# Mutating an antibody against a LuxR-type HTH protein

The target is an HTH luxR-type domain-containing protein from Streptomycetaceae.

Target (residues unprefixed): MAIDEHWDDVDFRILALMRDGLSDATIGRKLSRGHRTIQRRICHMMASLGVSGRFALGLKVAELNLLAGQDATGHARELTGLRQ

Starting Fv (heavy chain H:, light chain L:, each numbered sequentially): VH: DVQLQESGPSLVKPSQTLSLTCSVTGDSISRRIWSWIRKFPGNRLEYMGYVYNRNVTYYNPSLKSRISITRDTSKNQYYLDLNSVTTEDTATYYCANSDFDYWGQGTLVTVSA VL: DIVLTQSPATLSVTPGNSVSLSCRASQSIDDELHWYQQKSHESPRLLIKAASTLESGIPSRFSGSGSGTDFTLSINSVETEDFGMYFCQQRDRAPYTFGGGTKLEIK

The two are predicted to dock like this:
Amino acid sequence: MAIDEHWDDVDFRILALMRDGLSDATIGRKLSRGHRTIQRRICHMMASLGVSGRFALGLKVAELNLLAGQDATGHARELTGLRQ
Amino acid sequence: DVQLQESGPSLVKPSQTLSLTCSVTGDSISRRIWSWIRKFPGNRLEYMGYVYNRNVTYYNPSLKSRISITRDTSKNQYYLDLNSVTTEDTATYYCANSDFDYWGQGTLVTVSA
Amino acid sequence: DIVLTQSPATLSVTPGNSVSLSCRASQSIDDELHWYQQKSHESPRLLIKAASTLESGIPSRFSGSGSGTDFTLSINSVETEDFGMYFCQQRDRAPYTFGGGTKLEIK
Repeated sequence: MAIDEHWDDVDFRILALMRDGLSDATIGRKLSRGHRTIQRRICHMMASLGVSGRFALGLKVAELNLLAGQDATGHARELTGLRQ
Repeated sequence: DVQLQESGPSLVKPSQTLSLTCSVTGDSISRRIWSWIRKFPGNRLEYMGYVYNRNVTYYNPSLKSRISITRDTSKNQYYLDLNSVTTEDTATYYCANSDFDYWGQGTLVTVSA
Repeated sequence: DIVLTQSPATLSVTPGNSVSLSCRASQSIDDELHWYQQKSHESPRLLIKAASTLESGIPSRFSGSGSGTDFTLSINSVETEDFGMYFCQQRDRAPYTFGGGTKLEIK
């Protein structure tokens, strides 16, 4: 599968932290980024995947298995339906 | 404690494929993106691209038809292949992690007949 | 591509003096500007991430400021080990790009 070539590790970390329920402000502090930068990256990810809204983003990320192996504790969190 | 090390030939002939390996210790390559960067004579740095997994890569458009970045998670290594090289591809090649806080030592590749 | 213009190209300084290096982006990159030092025969070393955050292990005499298009790396009281090349990098959008560098050299 292919995604927008603009994504980087910060984008994948934002997704993992959103999955953990953190606010944009807290995500920004953890990643040494301003709140505005976090919001813009999230908007870019939604546009890249053709979804509107963060819930739809989460469903699409799960469908594409983009966070498999991205567990901050070193353990993969497998999302059913996709393989790497 | 993360360490990256480039390896491969230092001399490649024009029209051949430049192939480099980055060996990573201290972190698993399966969890993050991993990049290739090169520095030309004259101190110009160029971001070449990255690999995240077998289906997610990024290549600089300037290199897109010639570049491939792949990985082997069982060896904890990732690779650069640059096809159809010319003397303009002579540079020091670096591998780097996703935050660019760890870099390999760099390997000079000269393209010469 | 986003062009980063660094100035000056070369900066001569006597150790103990303070300096500022400029990096200007061709369009807004918010806070996604990162600074590196590279000495002869070494790999780039990350100094400042996201415009102003000092990387762990980097001396506090280094600081960064700016957002949008206009960024500054400051070195308070330059030490002899600070001489070398300094590069800025943007990671706001691909392809990621680097500035042309500023050479910091002894006066």

All structures here are modeled, so every binding effect is a prediction, not a measurement.

## H:tyrosine 58 to glycine, H:aspartate 99 to phenylalanine, L:threonine 53 to asparagine

Problem: H:Tyr58 packs against target Glu5, H:Asp99 salt-bridges Arg13 near Asp9, and L:Thr53 grazes Ser32. How does this candidate compare with the starting baseline?

Solution: It suffers a large predicted loss and has no reliable pose. Removing both ring packing and a charge pair may explain it.

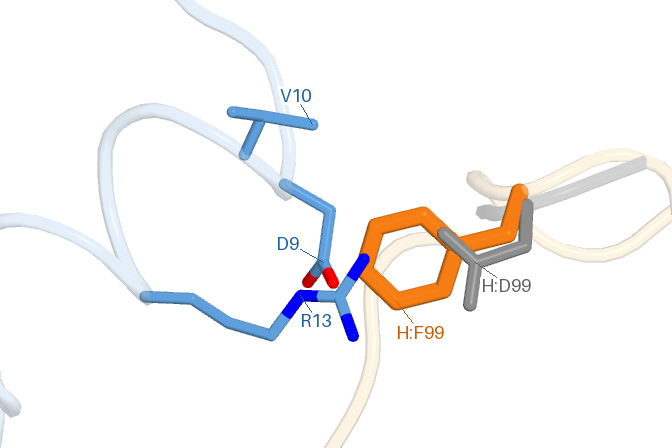
H:aspartate 99 to phenylalanine, overlaid on the baseline pose near Asp9 and Arg13, with the old side chain gray, the new orange and target residues blue. These views use one predicted model apiece and draw its polar contacts as dashes; the text counts only contacts that most of the models share.

## H:tyrosine 52 to serine, H:asparagine 55 to serine

Problem: In CDR-H2, H:Tyr52 packs against Phe12 and Gln70 and hydrogen-bonds to Gln70 and Leu66's backbone. H:Asn55 brushes Met1 and Ala2. Will serines do?

Solution: A loss is predicted, with placement uncertain. Serine probably cannot match tyrosine's reach.

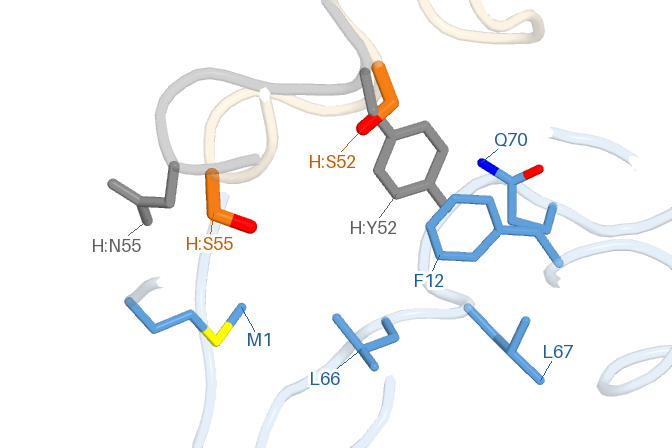
H:tyrosine 52 and H:asparagine 55 to serine, overlaid on the baseline pose near Met1, Phe12 and Gln70.

## H:serine 98 to arginine, L:alanine 94 to leucine

Problem: H:Ser98 in CDR-H3 hydrogen-bonds to Asp9, while L:Ala94 in CDR-L3 skims His6. What do larger side chains bring?

Solution: They bring a predicted loss and no dependable pose. Arginine may crowd Asp9, although neither mutation is tested alone.

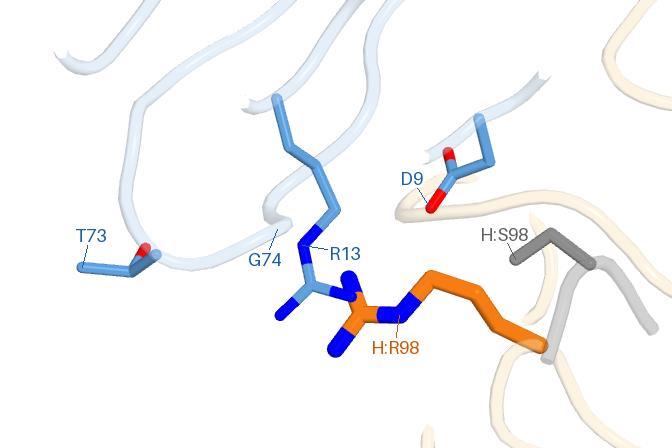
H:serine 98 to arginine, near Asp9 and Arg13.

## H:isoleucine 33 to valine, L:glutamate 32 to aspartate

Problem: H:Ile33 in CDR-H1 rests against Asp9. L:Glu32 in CDR-L1 packs against Arg33 and Thr37 and salt-bridges Arg33 and Arg41. Can each spare a carbon?

Solution: The result is a predicted loss, with the pose unresolved. Shorter side chains may pack less fully.

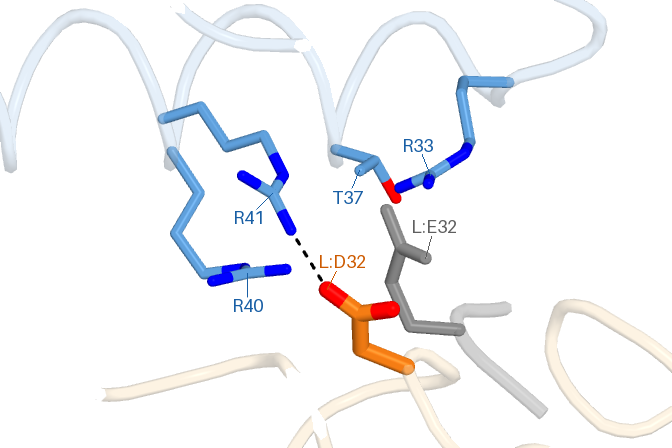
L:glutamate 32 to aspartate, near Arg33, Thr37 and Arg41.

## H:aspartate 99 to asparagine, L:threonine 53 to isoleucine

Problem: H:Asp99 pairs with Arg13 but lies near like-charged Asp9, and L:Thr53 in CDR-L2 grazes Ser32. Is neutralizing the aspartate worthwhile?

Solution: This candidate shows a predicted loss and cannot be placed confidently. The Arg13 attraction plausibly outweighs the Asp9 repulsion.

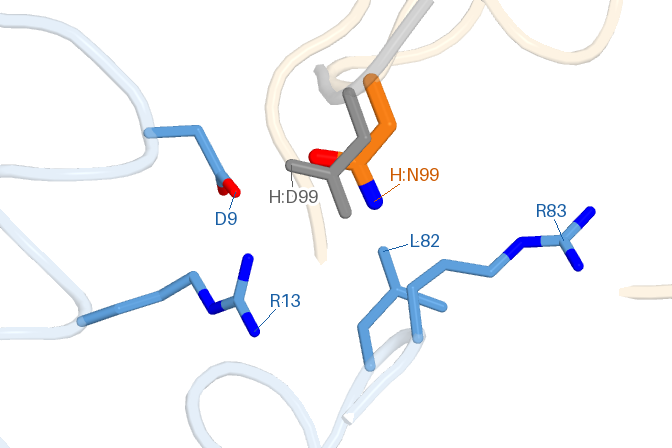
H:aspartate 99 to asparagine, near Asp9 and Arg13.

## H:arginine 31 to asparagine, H:isoleucine 33 to phenylalanine, H:asparagine 55 to arginine

Problem: H:Arg31's backbone hydrogen-bonds to Gln70, H:Ile33 touches Asp9, and H:Asn55 brushes the target's N-terminus. What follows from replacing them?

Solution: A predicted gain makes this the baseline. H:Phe33 spans Asp8, Asp9 and Phe12, H:Asn31 hydrogen-bonds to Gly69's backbone, and H:Arg55 grazes Met1. The pose shifts, separating H:Arg32 from Asp9 and like-charged Arg13, and H:Tyr52 from Phe12. The ring's broader packing may help, but credit is shared.

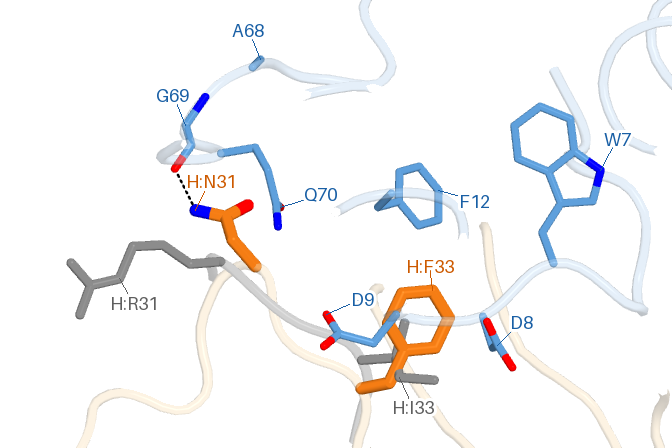
H:isoleucine 33 to phenylalanine and H:arginine 31 to asparagine, near Asp8, Asp9, Phe12 and Gly69.

## L:glutamate 32 to aspartate, L:arginine 91 to aspartate

Problem: L:Glu32 pairs with Arg33 and Arg41. L:Arg91 in CDR-L3 sits near like-charged Arg33, its backbone hydrogen-bonded to Arg41. Does more acid suit this patch?

Solution: The predicted loss is large, and no trustworthy pose emerges. Nearby target arginines apparently do not guarantee that another acid fits.

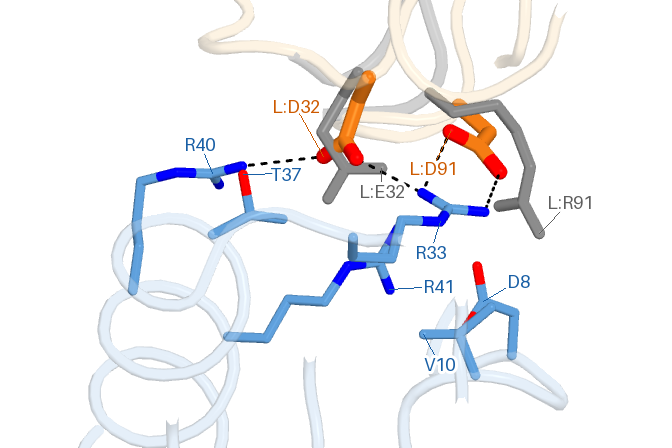
L:glutamate 32 and L:arginine 91 to aspartate, near Asp8, Arg33 and Arg41.

## H:phenylalanine 100 to leucine, L:arginine 91 to aspartate

Problem: H:Phe100 in CDR-H3 has no lasting target contact, and L:Arg91 neighbors Arg33 and Arg41. How does this pairing fare?

Solution: It gives a predicted loss and an uncertain pose. The repeated charge reversal is suspect, though leucine could also disturb the antibody's own packing.

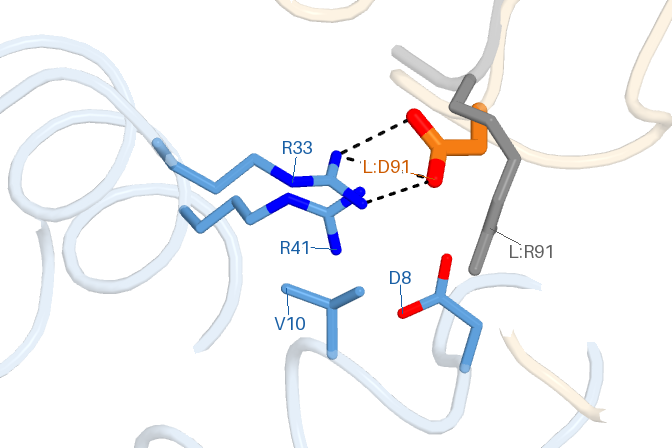
L:arginine 91 to aspartate, near Asp8, Arg33 and Arg41.

## H:phenylalanine 33 to aspartate, L:arginine 91 to lysine, L:tyrosine 96 to phenylalanine

Problem: H:Phe33 covers Asp8, Asp9 and Phe12, L:Arg91 bonds to Arg41, and L:Tyr96 packs against and hydrogen-bonds to Asp8. What happens when all three change?

Solution: A predicted loss accompanies a different pose. H:Asp33 pairs with Arg29, L:Lys91 skims Gly34 and Thr37, and L:Phe96 packs against Arg33 and Gly34. An acid facing Asp8 and Asp9 may drive the relocation.

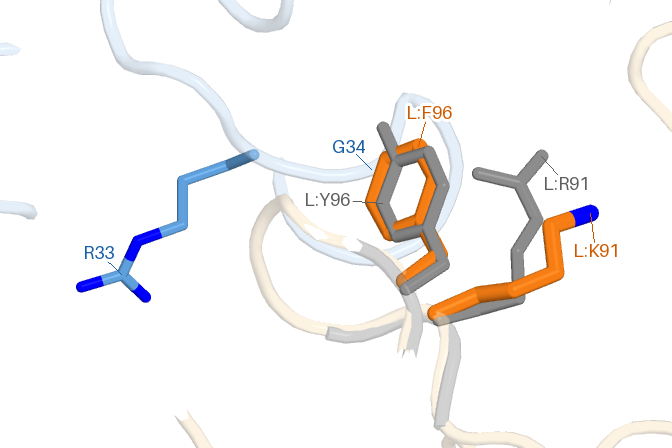
L:arginine 91 to lysine and L:tyrosine 96 to phenylalanine near Arg33 and Gly34, with the old binder overlaid on the new pose.

## L:aspartate 30 to tyrosine, L:tyrosine 96 to isoleucine

Problem: L:Asp30 in CDR-L1 salt-bridges Arg40, and L:Tyr96 holds Asp8. Are these polar contacts needed?

Solution: Predicted binding is essentially unchanged, so the baseline stays. L:Tyr30 packs against Arg40, while L:Ile96 loses steady contact. In the shifted pose H:Phe33 leaves Asp8 and L:Ala94 meets His6. Packing may offset the missing bonds.

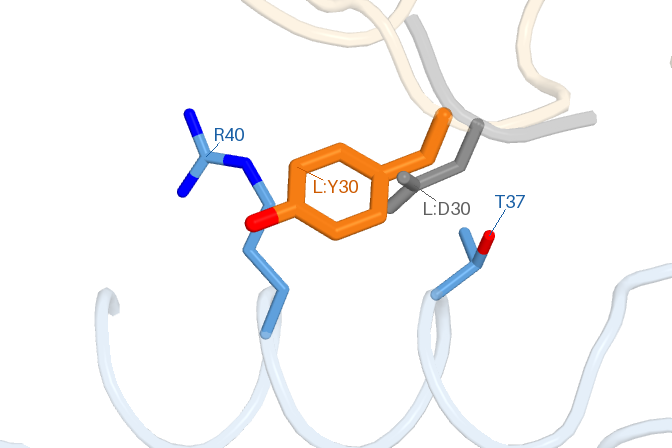
L:aspartate 30 to tyrosine, near Thr37 and Arg40.

## H:arginine 32 to tyrosine, L:tyrosine 96 to arginine

Problem: H:Arg32 now lacks a steady partner, and L:Tyr96 bonds to Asp8. Does a positive charge suit that acid?

Solution: The candidate takes a predicted loss, although L:Arg96 salt-bridges Asp8 and Asp9 and L:Arg91 also reaches Asp9. H:Tyr32 brushes Arg77, and H:Phe33 slips off Asp8 as the pose moves. The new bridges may not repay the cost of burying charges.

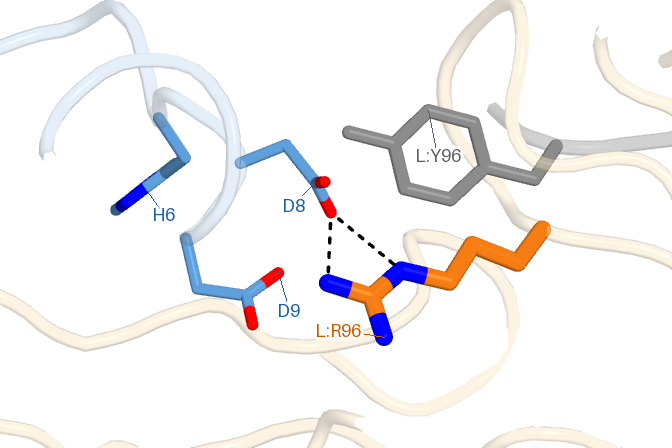
L:tyrosine 96 to arginine, near Asp8 and Asp9.

## L:glutamate 32 to aspartate, L:alanine 94 to leucine

Problem: L:Glu32 engages Arg33, Thr37 and Arg41, whereas L:Ala94 makes no persistent contact. What do these familiar mutations do together?

Solution: They yield a predicted gain and become the baseline. L:Asp32 keeps both salt bridges but sheds its packing. With a pose shift, L:Leu94 and H:Tyr58 pack against His6, a plausible source of the gain. Both mutations appeared in earlier losses, so context seems to matter.

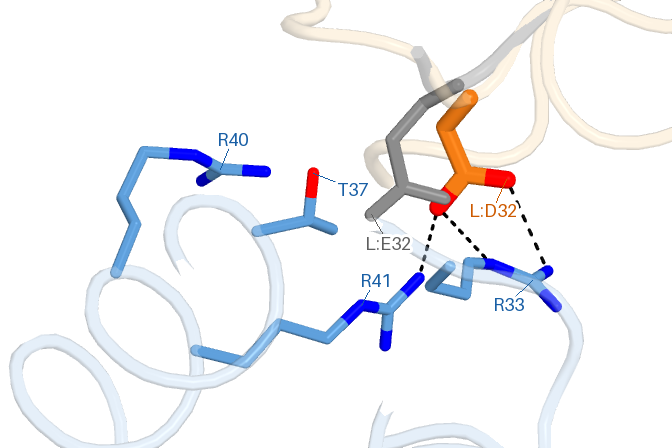
L:glutamate 32 to aspartate, near Arg33, Thr37 and Arg41.

## H:isoleucine 29 to valine, H:aspartate 99 to serine, L:arginine 91 to aspartate

Problem: H:Ile29 has no regular target contact, H:Asp99 pairs with Arg13, and L:Arg91 faces Arg33. Can the acid move between chains?

Solution: A large loss is predicted. L:Asp91 salt-bridges Arg33, but H:Val29 and H:Ser99 hold nothing steadily. The shifted pose also sacrifices H:Ser98's bond to Asp9 and L:Asp30's packing against Arg40. The new bridge seemingly cannot replace the one to Arg13.

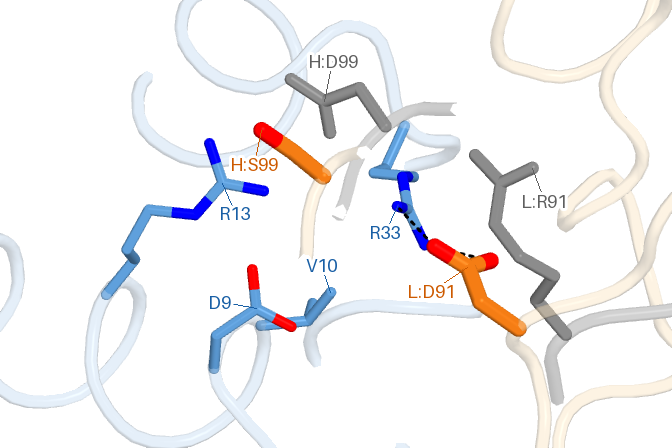
L:arginine 91 to aspartate and H:aspartate 99 to serine, near Asp9, Arg13 and Arg33.

## H:arginine 55 to histidine, H:threonine 57 to isoleucine

Problem: H:Arg55 now grazes Thr80 and Arg83, and H:Thr57 skims Arg83. Does this edge of CDR-H2 matter?

Solution: No appreciable change is predicted, and the baseline stands. H:His55 finds no stable partner, H:Ile57 brushes His6, and H:Val56 packs against Phe12. Such glancing contacts probably contribute little.

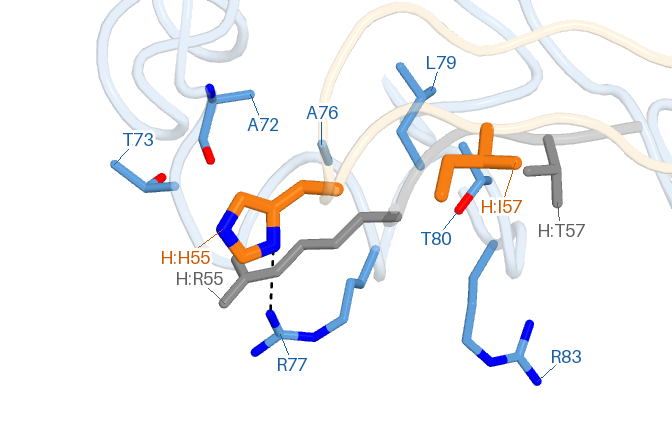
H:arginine 55 to histidine and H:threonine 57 to isoleucine, near Thr80 and Arg83.

## H:phenylalanine 33 to methionine, L:aspartate 92 to serine

Problem: H:Phe33 packs against Asp8, Asp9, Phe12 and Ala76, while L:Asp92 salt-bridges Arg40. Can methionine and serine substitute?

Solution: The swap produces a predicted loss. H:Met33 retains only Asp9 and L:Ser92 just reaches Arg41, though the pose shift returns H:Tyr52 to Phe12. Narrower packing, the missing bridge or both could be responsible.

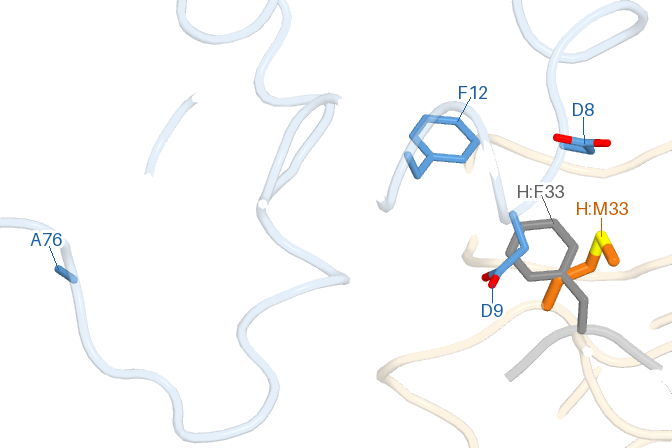
H:phenylalanine 33 to methionine, near Asp8, Asp9, Phe12 and Ala76.

## H:serine 98 to glycine, L:aspartate 32 to glutamate

Problem: H:Ser98 hydrogen-bonds to Asp9, and L:Asp32 bridges Arg33 and Arg41. What comes of shrinking one and lengthening the other?

Solution: This candidate becomes the baseline with a predicted gain. L:Glu32 keeps both bridges and again packs against Arg33 and Thr37. H:Gly98 only brushes Asp9, and the adjusted pose brings H:Val56 against Phe12. Glutamate's reach may help, as may the room glycine leaves.

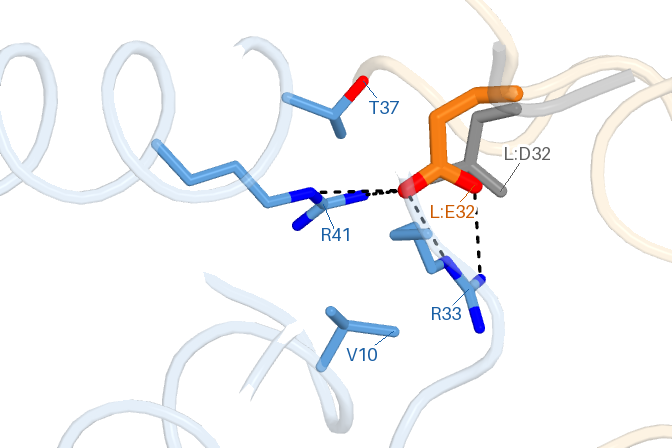
L:aspartate 32 to glutamate, near Arg33, Thr37 and Arg41.

## L:arginine 91 to aspartate, L:aspartate 92 to alanine

Problem: L:Arg91 lies near Arg33, and L:Asp92 pairs with Arg40. Can the acid move one position along CDR-L3?

Solution: Moving it causes a predicted loss. L:Asp91 bridges Arg33 but approaches like-charged Asp8, and L:Ala92 skims Arg40 and Arg41. As the pose shifts, L:Glu32 gains a bridge to Arg40 but stops packing against Arg33. Repulsion from Asp8 may help explain why every L:Asp91 candidate falls short.

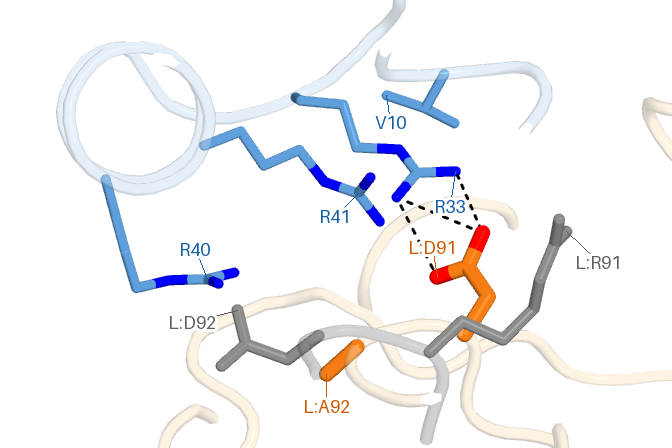
L:arginine 91 to aspartate and L:aspartate 92 to alanine, near Arg33, Arg40 and Arg41.

## What does this target want from a binder?

The best design carries H:Asn31, H:Phe33, H:Arg55, H:Gly98 and L:Leu94. It shows a large predicted gain over the start, with moderate confidence in its interface.

Its sequence: VH: DVQLQESGPSLVKPSQTLSLTCSVTGDSISNRFWSWIRKFPGNRLEYMGYVYNRRVTYYNPSLKSRISITRDTSKNQYYLDLNSVTTEDTATYYCANGDFDYWGQGTLVTVSA VL: DIVLTQSPATLSVTPGNSVSLSCRASQSIDDELHWYQQKSHESPRLLIKAASTLESGIPSRFSGSGSGTDFTLSINSVETEDFGMYFCQQRDRLPYTFGGGTKLEIK

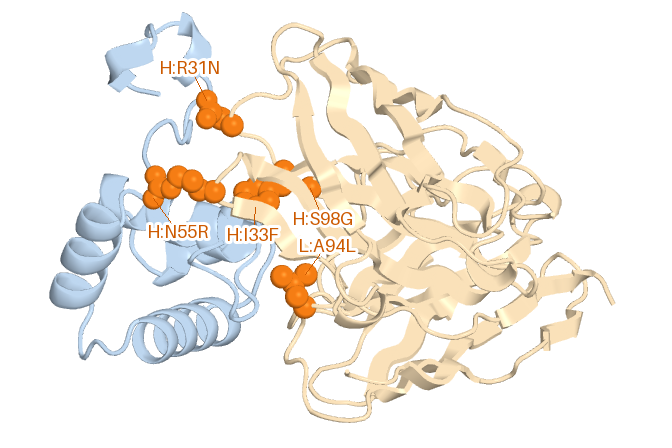
The whole complex, target pale blue and binder pale orange, with side chains that differ from the start as orange spheres.

Mutations always come in groups, so individual preferences remain inferences. The predictions favor acids facing the target's helical arginines: H:Asp99 at Arg13, L:Asp92 at Arg40, and L:Glu32 at Arg33 and Arg41, where aspartate can also serve. L:Asp30 pairs with Arg36 and Arg40 but appears more replaceable.

Around the target's N-terminal region, they favor broad packing, with aromatic H:Phe33 across Asp8, Asp9 and Phe12 and hydrophobic L:Leu94 against His6 and Asp8. H:Tyr52 and H:Asn31 supply hydrogen bonds to Gln70 and Gly69, while H:98 does best small.

The predictions disfavor neutralizing H:Asp99, shrinking H:Tyr52, giving up H:Phe33's ring, or placing arginine at H:98 or L:96. They also favor keeping L:Arg91 despite its like-charged neighbor, since an added salt bridge does not reliably bring a predicted gain.